Client: A tryptophan sits on a helix at this site on the minor capsid protein of Cohnella nanjingensis.

The target sequence is MRERHVRWNIAQNPVEILLERTSKVRAGGGYRDEKSSHGPFTVRIYMASSAGANEKSSTVGTKNVSATFSLLADASADIRAGTDVTDRFEAAGVGSFEVSDVVPIMLQGEICGYQVKLEKVT

My starting minibinder is QNPNISKSDLIIIIRLKAVEEYQKKESKESLVEALASLVKQFEDENGLDLGISSEKLAKYLSKGGSSEEALEKFFDFLEALAKSQ

Consultant: That is target Trp8. Binder helices 1 and 4 cover its helix and the nearby strands and loops. All structures and outcomes here are computed predictions, not measurements.

Client: Should the binder changes p.Glu72Asp and p.Glu79Ile go into affinity maturation?

Consultant: No; they are predicted to undermine binding. Binder Glu72 forms a salt bridge with target Arg2, and binder Glu79 hydrogen-bonds to target Trp8. The variant has no reliable placement, and neither change can be blamed separately.

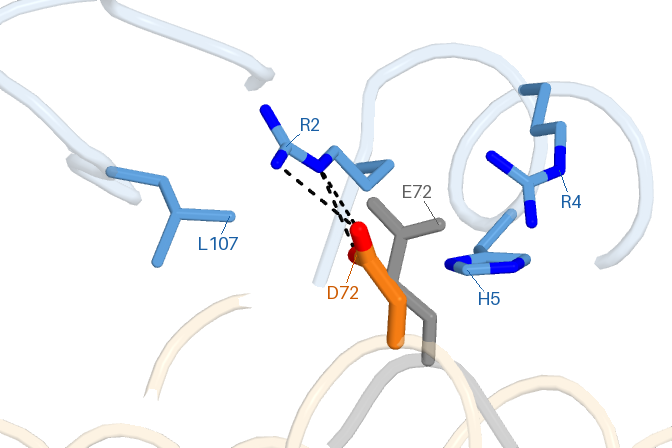
The change p.Glu72Asp near target Arg2 and Arg4, with the old side chain gray, the new one orange and target residues blue. Each close-up shows one of several predicted models, with close polar atoms joined by dashes; the discussion ignores those that don't recur across predictions.

Client: In which direction does p.Glu68Gln push binding?

Consultant: Downward, in the prediction. Binder Glu68 pairs with target Arg2 and hydrogen-bonds to target Gln108. Glutamine removes the charge, perhaps without compensation, but its placement is uncertain.

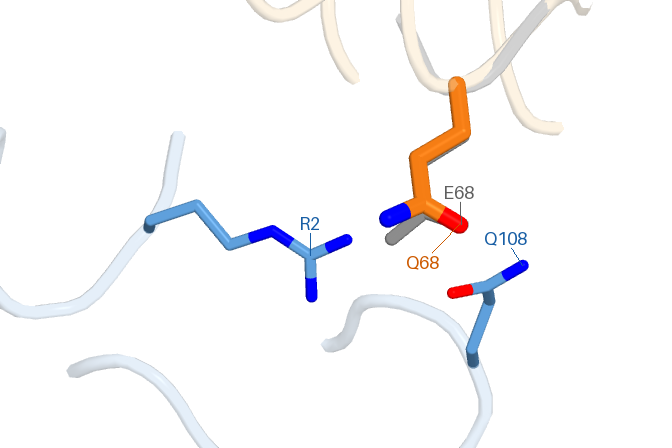
The change p.Glu68Gln, overlaid on the earlier pose, with target Arg2 and Gln108.

Client: Can p.Ile11Leu with p.Glu79Arg be regarded as beneficial?

Consultant: No, the pair is predicted to be detrimental. Both original residues rest against target Trp8. Altering shape and charge there may spoil the fit, though no dependable structure emerges.

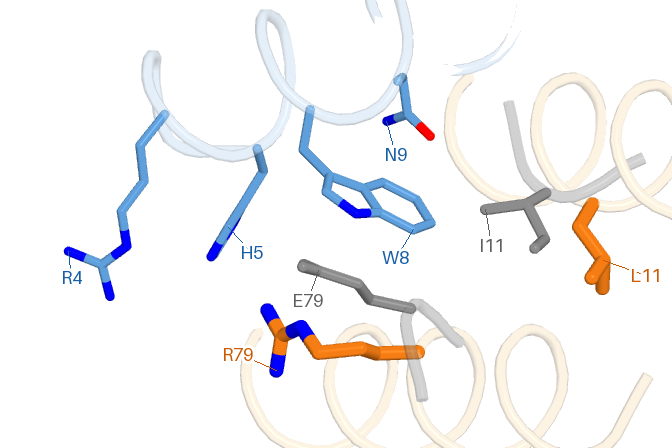
The changes p.Ile11Leu and p.Glu79Arg near target His5, Trp8 and Asn9.

Client: True or false: p.Ala82Gln changes binding very little.

Consultant: False; predicted binding improves greatly, making this the current lead. On helix 4, glutamine keeps alanine's contact with target Trp8, and its longer reach adds a hydrogen bond to target Asn9. Binder Ile5 also gains target Met47, and binder Val19 gains target Ile105 and Leu107, while some other helix 1 contacts disappear. The benefit may reflect this wider adjustment.

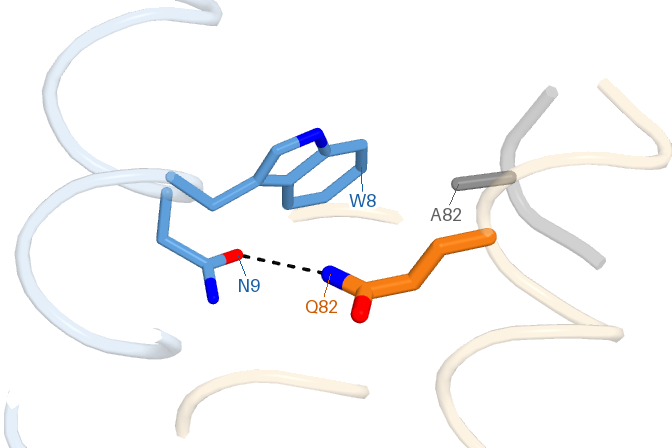
The change p.Ala82Gln beside target Trp8 and Asn9.

Client: What's the likely effect of p.Asn2Lys with p.Ile13Tyr?

Consultant: A predicted loss in binding. Binder Ile13 nestles against target Tyr46 and Ala48, whereas the bulkier tyrosine only grazes target Ser49. Binder position 2 loses a marginal contact, and binder Ile5 leaves target Met47. Poorer packing is a plausible cause.

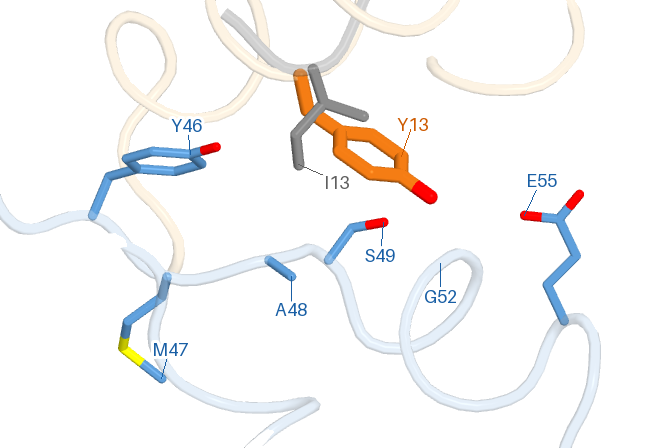
The change p.Ile13Tyr near target Tyr46, Ala48 and Ser49.

Client: Should p.Asn46Tyr go forward?

Consultant: Optional; predicted binding seems unaffected, so the current lead stays. Neither side chain at this helix 2 position steadily meets the target. Binder Val19 and Phe75 lose target Leu107 without evident cost.

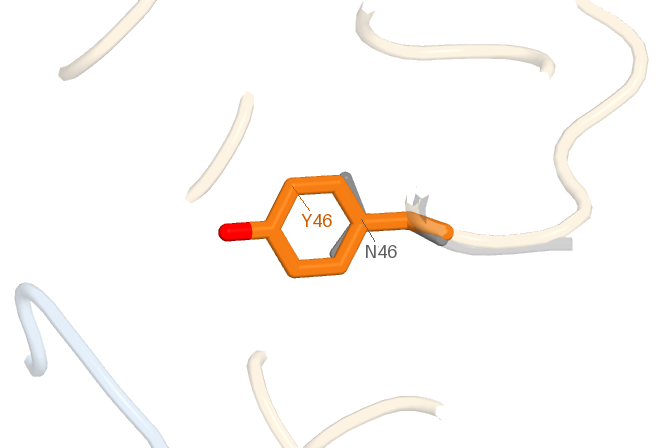
The change p.Asn46Tyr, with no target residue close enough to draw.

Client: Which way does p.Glu72Ile push binding?

Consultant: Sharply downward, as modelled. In the current lead, binder Glu72 forms salt bridges with target Arg2 and Arg4. Isoleucine cannot pair with either, which probably matters, though the variant's pose is unresolved.

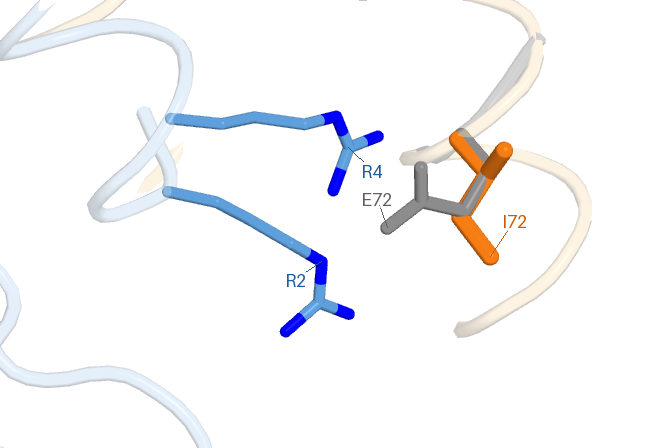
The change p.Glu72Ile, overlaid on the earlier pose, with target Arg2 and Arg4.

Client: Is p.Asp9Glu with p.Glu72Arg beneficial for engagement?

Consultant: No, it is predicted to be very detrimental. Binder Asp9 forms a salt bridge with target Arg44, lies against target Tyr46 and hydrogen-bonds to the target's Met47 backbone. Glutamate may overreach, while binder Arg72 would face positive charges. Without a trustworthy pose, both explanations are tentative.

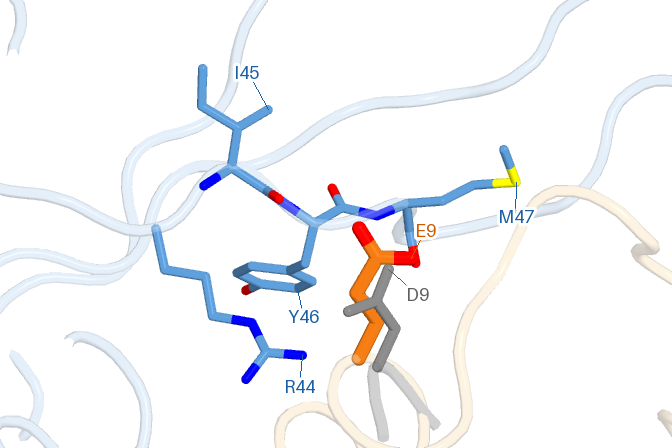
The change p.Asp9Glu, overlaid on the earlier pose, with target Arg44, Tyr46 and Met47.

Client: True or false: p.Ser8Phe makes little difference.

Consultant: False; predicted binding deteriorates markedly. Binder Ser8 hydrogen-bonds to target Arg44. Phenylalanine trades that bond for packing against target Trp8, Gln12 and Arg44, while binder Asp9 loses its backbone bond and target Leu107 loses contacts. Bulk apparently cannot replace these polar links.

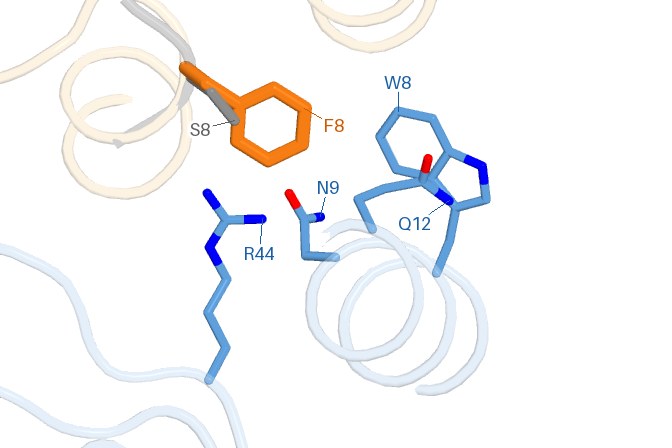
The change p.Ser8Phe among target Trp8, Gln12 and Arg44.

Client: What should I expect from p.Glu68Ile with p.Glu72Asp?

Consultant: A predicted gain in binding, and both join the current lead. Binder Ile68 gives up glutamate's polar bonds and leans on target Gln108, while binder Asp72 keeps the bridge to target Arg2 but not Arg4. One acid may suffice when position 68 offers nonpolar packing, although neither change is isolated.

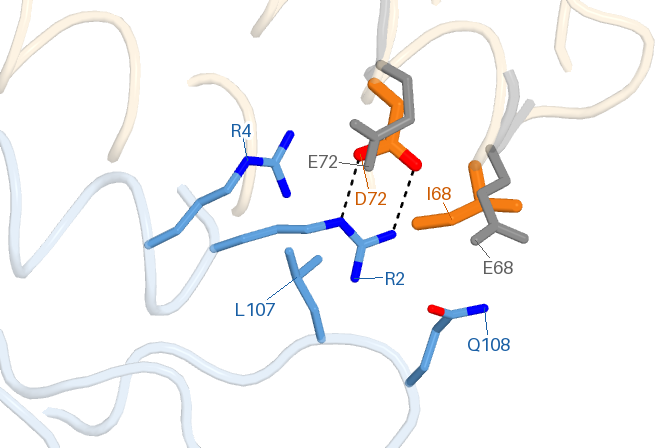
The changes p.Glu68Ile and p.Glu72Asp near target Arg2, Arg4 and Gln108.

Client: Do p.Gln1Pro and p.Asp9Val belong in affinity maturation?

Consultant: No; they severely undermine predicted binding. Valine still meets target Tyr46 but cannot make aspartate's salt bridge or backbone bond, and binder Ile5 and Ile13 lose packing. Binder Gln1 only brushes target Val65, so losing that contact seems the lesser problem.

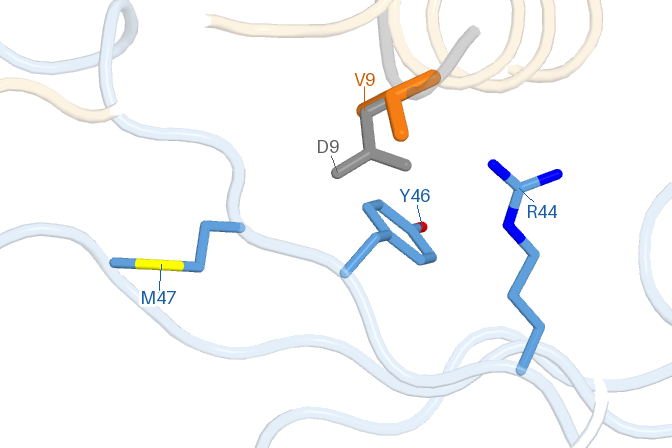
The change p.Asp9Val beside target Arg44, Tyr46 and Met47.

Client: In which direction do p.Gln1Asn and p.Asn2Phe push binding?

Consultant: Upward, by prediction, so this becomes the current lead. Binder Asn1 loses the faint Val65 contact on the target, while the previously unengaged position 2 now skims target Ala51. Binder Ile5 also gains target Ser50. That may help, but the changed residues' own contacts explain little.

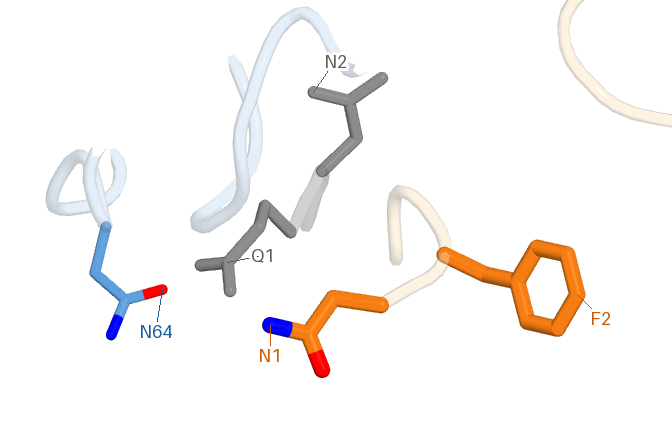
The changes p.Gln1Asn and p.Asn2Phe near target Asn64, with the old binder overlaid on the new pose.

Client: Can p.Asp9Asn be considered beneficial?

Consultant: No, it is computed to be detrimental. Asparagine still meets target Tyr46 and hydrogen-bonds to target Arg44, but the salt bridge and backbone bond vanish, and binder Ile13 leaves target Tyr46. With size nearly unchanged, the carboxylate itself appears important.

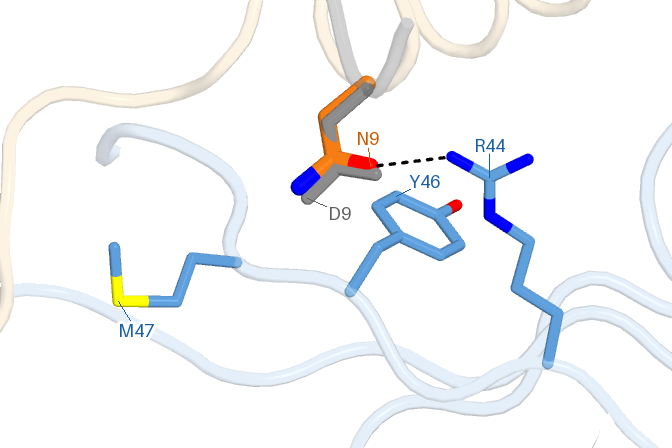
The change p.Asp9Asn beside target Arg44, Tyr46 and Met47.

Client: True or false: combining p.Asp9Asn with p.Glu79Ile hardly changes binding.

Consultant: False; modelled binding deteriorates greatly, and no convincing pose emerges. The drop exceeds that for p.Asp9Asn alone, implicating binder position 79, although its glutamate now only grazes target His5.

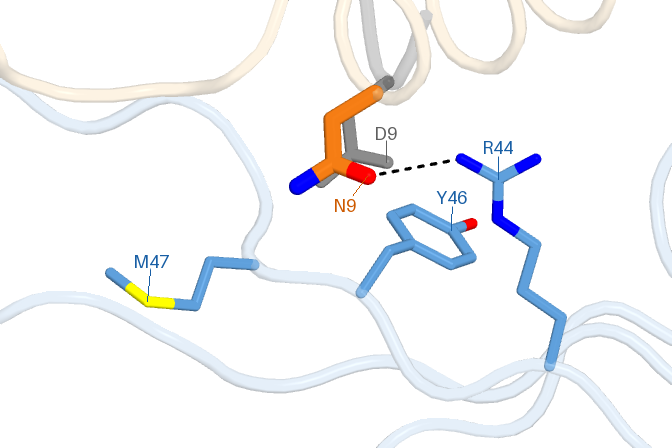
The change p.Asp9Asn in this paired variant, with target Arg44, Tyr46 and Met47.

Client: What's the likely effect of p.Leu31Ala with p.Asn46Tyr?

Consultant: A loss in binding is expected. Binder Tyr46 now reaches target Ser50, which binder Ile5 relinquishes. Binder position 31 has no steady target contact either way, but shrinking it might loosen the fold. Either change could be responsible.

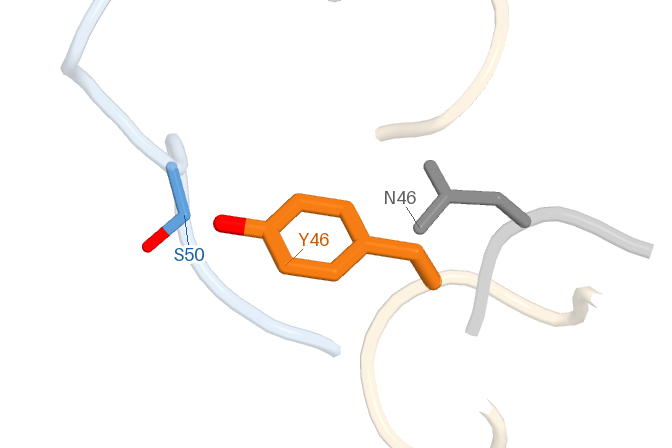
The change p.Asn46Tyr beside target Ser50.

Client: Should p.Arg15Met and p.Gln23Lys go forward?

Consultant: Optional; computed binding is about the same, and the current lead stays. Binder Met15 keeps target Met1 but loses target His5, and binder Lys23 loses glutamine's bond to the target's Met106 backbone. Binder Gln82 also loses its hydrogen bond. New contacts may compensate, including a bond from binder Asp76 to target His5.

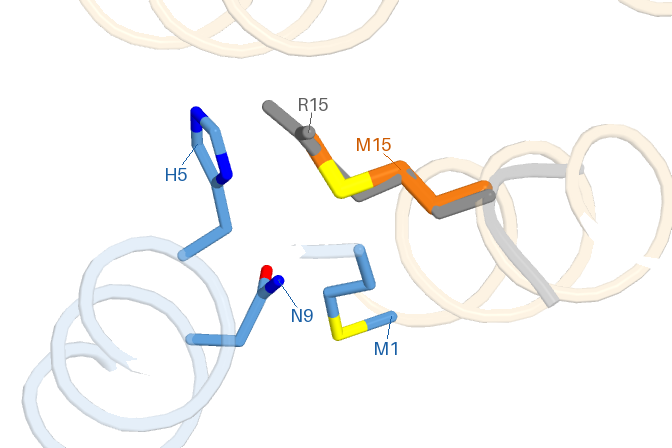
The change p.Arg15Met near target Met1, His5 and Asn9.

Client: Which way do p.Ala18Gly and p.Glu79Ile move binding?

Consultant: Steeply downward, in the prediction. Binder Ile79 gains packing against target Trp8, but binder Ile5, Ile12 and Ile13 all shed contacts. Binder position 18 stays off the target, though glycine may destabilize helix 1; alternatively, isoleucine may shift the fit.

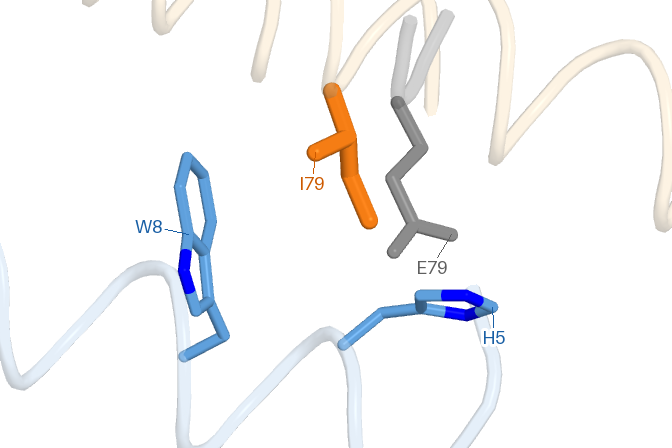
The change p.Glu79Ile beside target His5 and Trp8.

Client: Is p.Glu45Phe beneficial for engagement?

Consultant: No, it is predicted to be detrimental. Binder Glu45 has no steady target contact, whereas phenylalanine covers target Ser50 through Ala53. Binder Ile5 loses target Ser50, so the ring may displace a more useful contact.

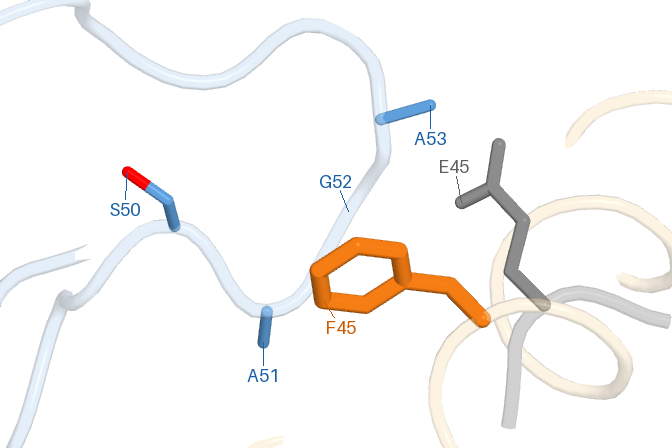
The change p.Glu45Phe against target Ser50, Ala51, Gly52 and Ala53.

Client: Which design is best overall?

Consultant: The one carrying p.Gln1Asn, p.Asn2Phe, p.Glu68Ile, p.Glu72Asp and p.Ala82Gln. Its predicted binding is far better than the starting design's, and its interface is confidently modelled.

Its sequence is NFPNISKSDLIIIIRLKAVEEYQKKESKESLVEALASLVKQFEDENGLDLGISSEKLAKYLSKGGSSIEALDKFFDFLEALQKSQ

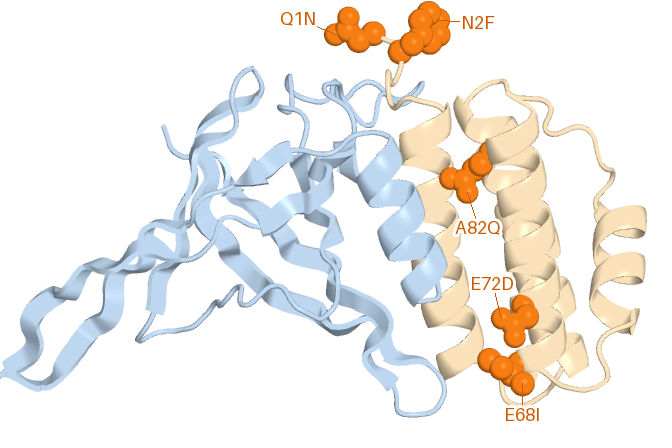
The final complex, with the target pale blue, the binder pale orange and side chains that differ from the start as orange spheres.

Client: What does this target want from a binder?

Consultant: The predictions favor acids facing its arginines: binder Asp9 at target Arg44, and an acid at binder position 72 for target Arg2. They also favor small, polar binder Ser8 beside target Arg44, and binder Gln82 reaching target Trp8 and Asn9.

Around these, they favor nonpolar packing. Binder Ile5, Ile12, Ile13 and Leu16 cover the target's stretch from Tyr46 to Ser50. Binder Val19, Tyr22, Leu71 and Phe75 surround target Leu107, and binder Ile68, accompanied by Asp72, meets target Gln108.

On the binder, they argue against removing the acids at 9 and 72 or placing phenylalanine at 8 or 45. Replacing Ile13 or Glu79 also looks risky, though that evidence comes only from paired changes. Extra contacts can come with poorer predicted binding when existing ones are displaced.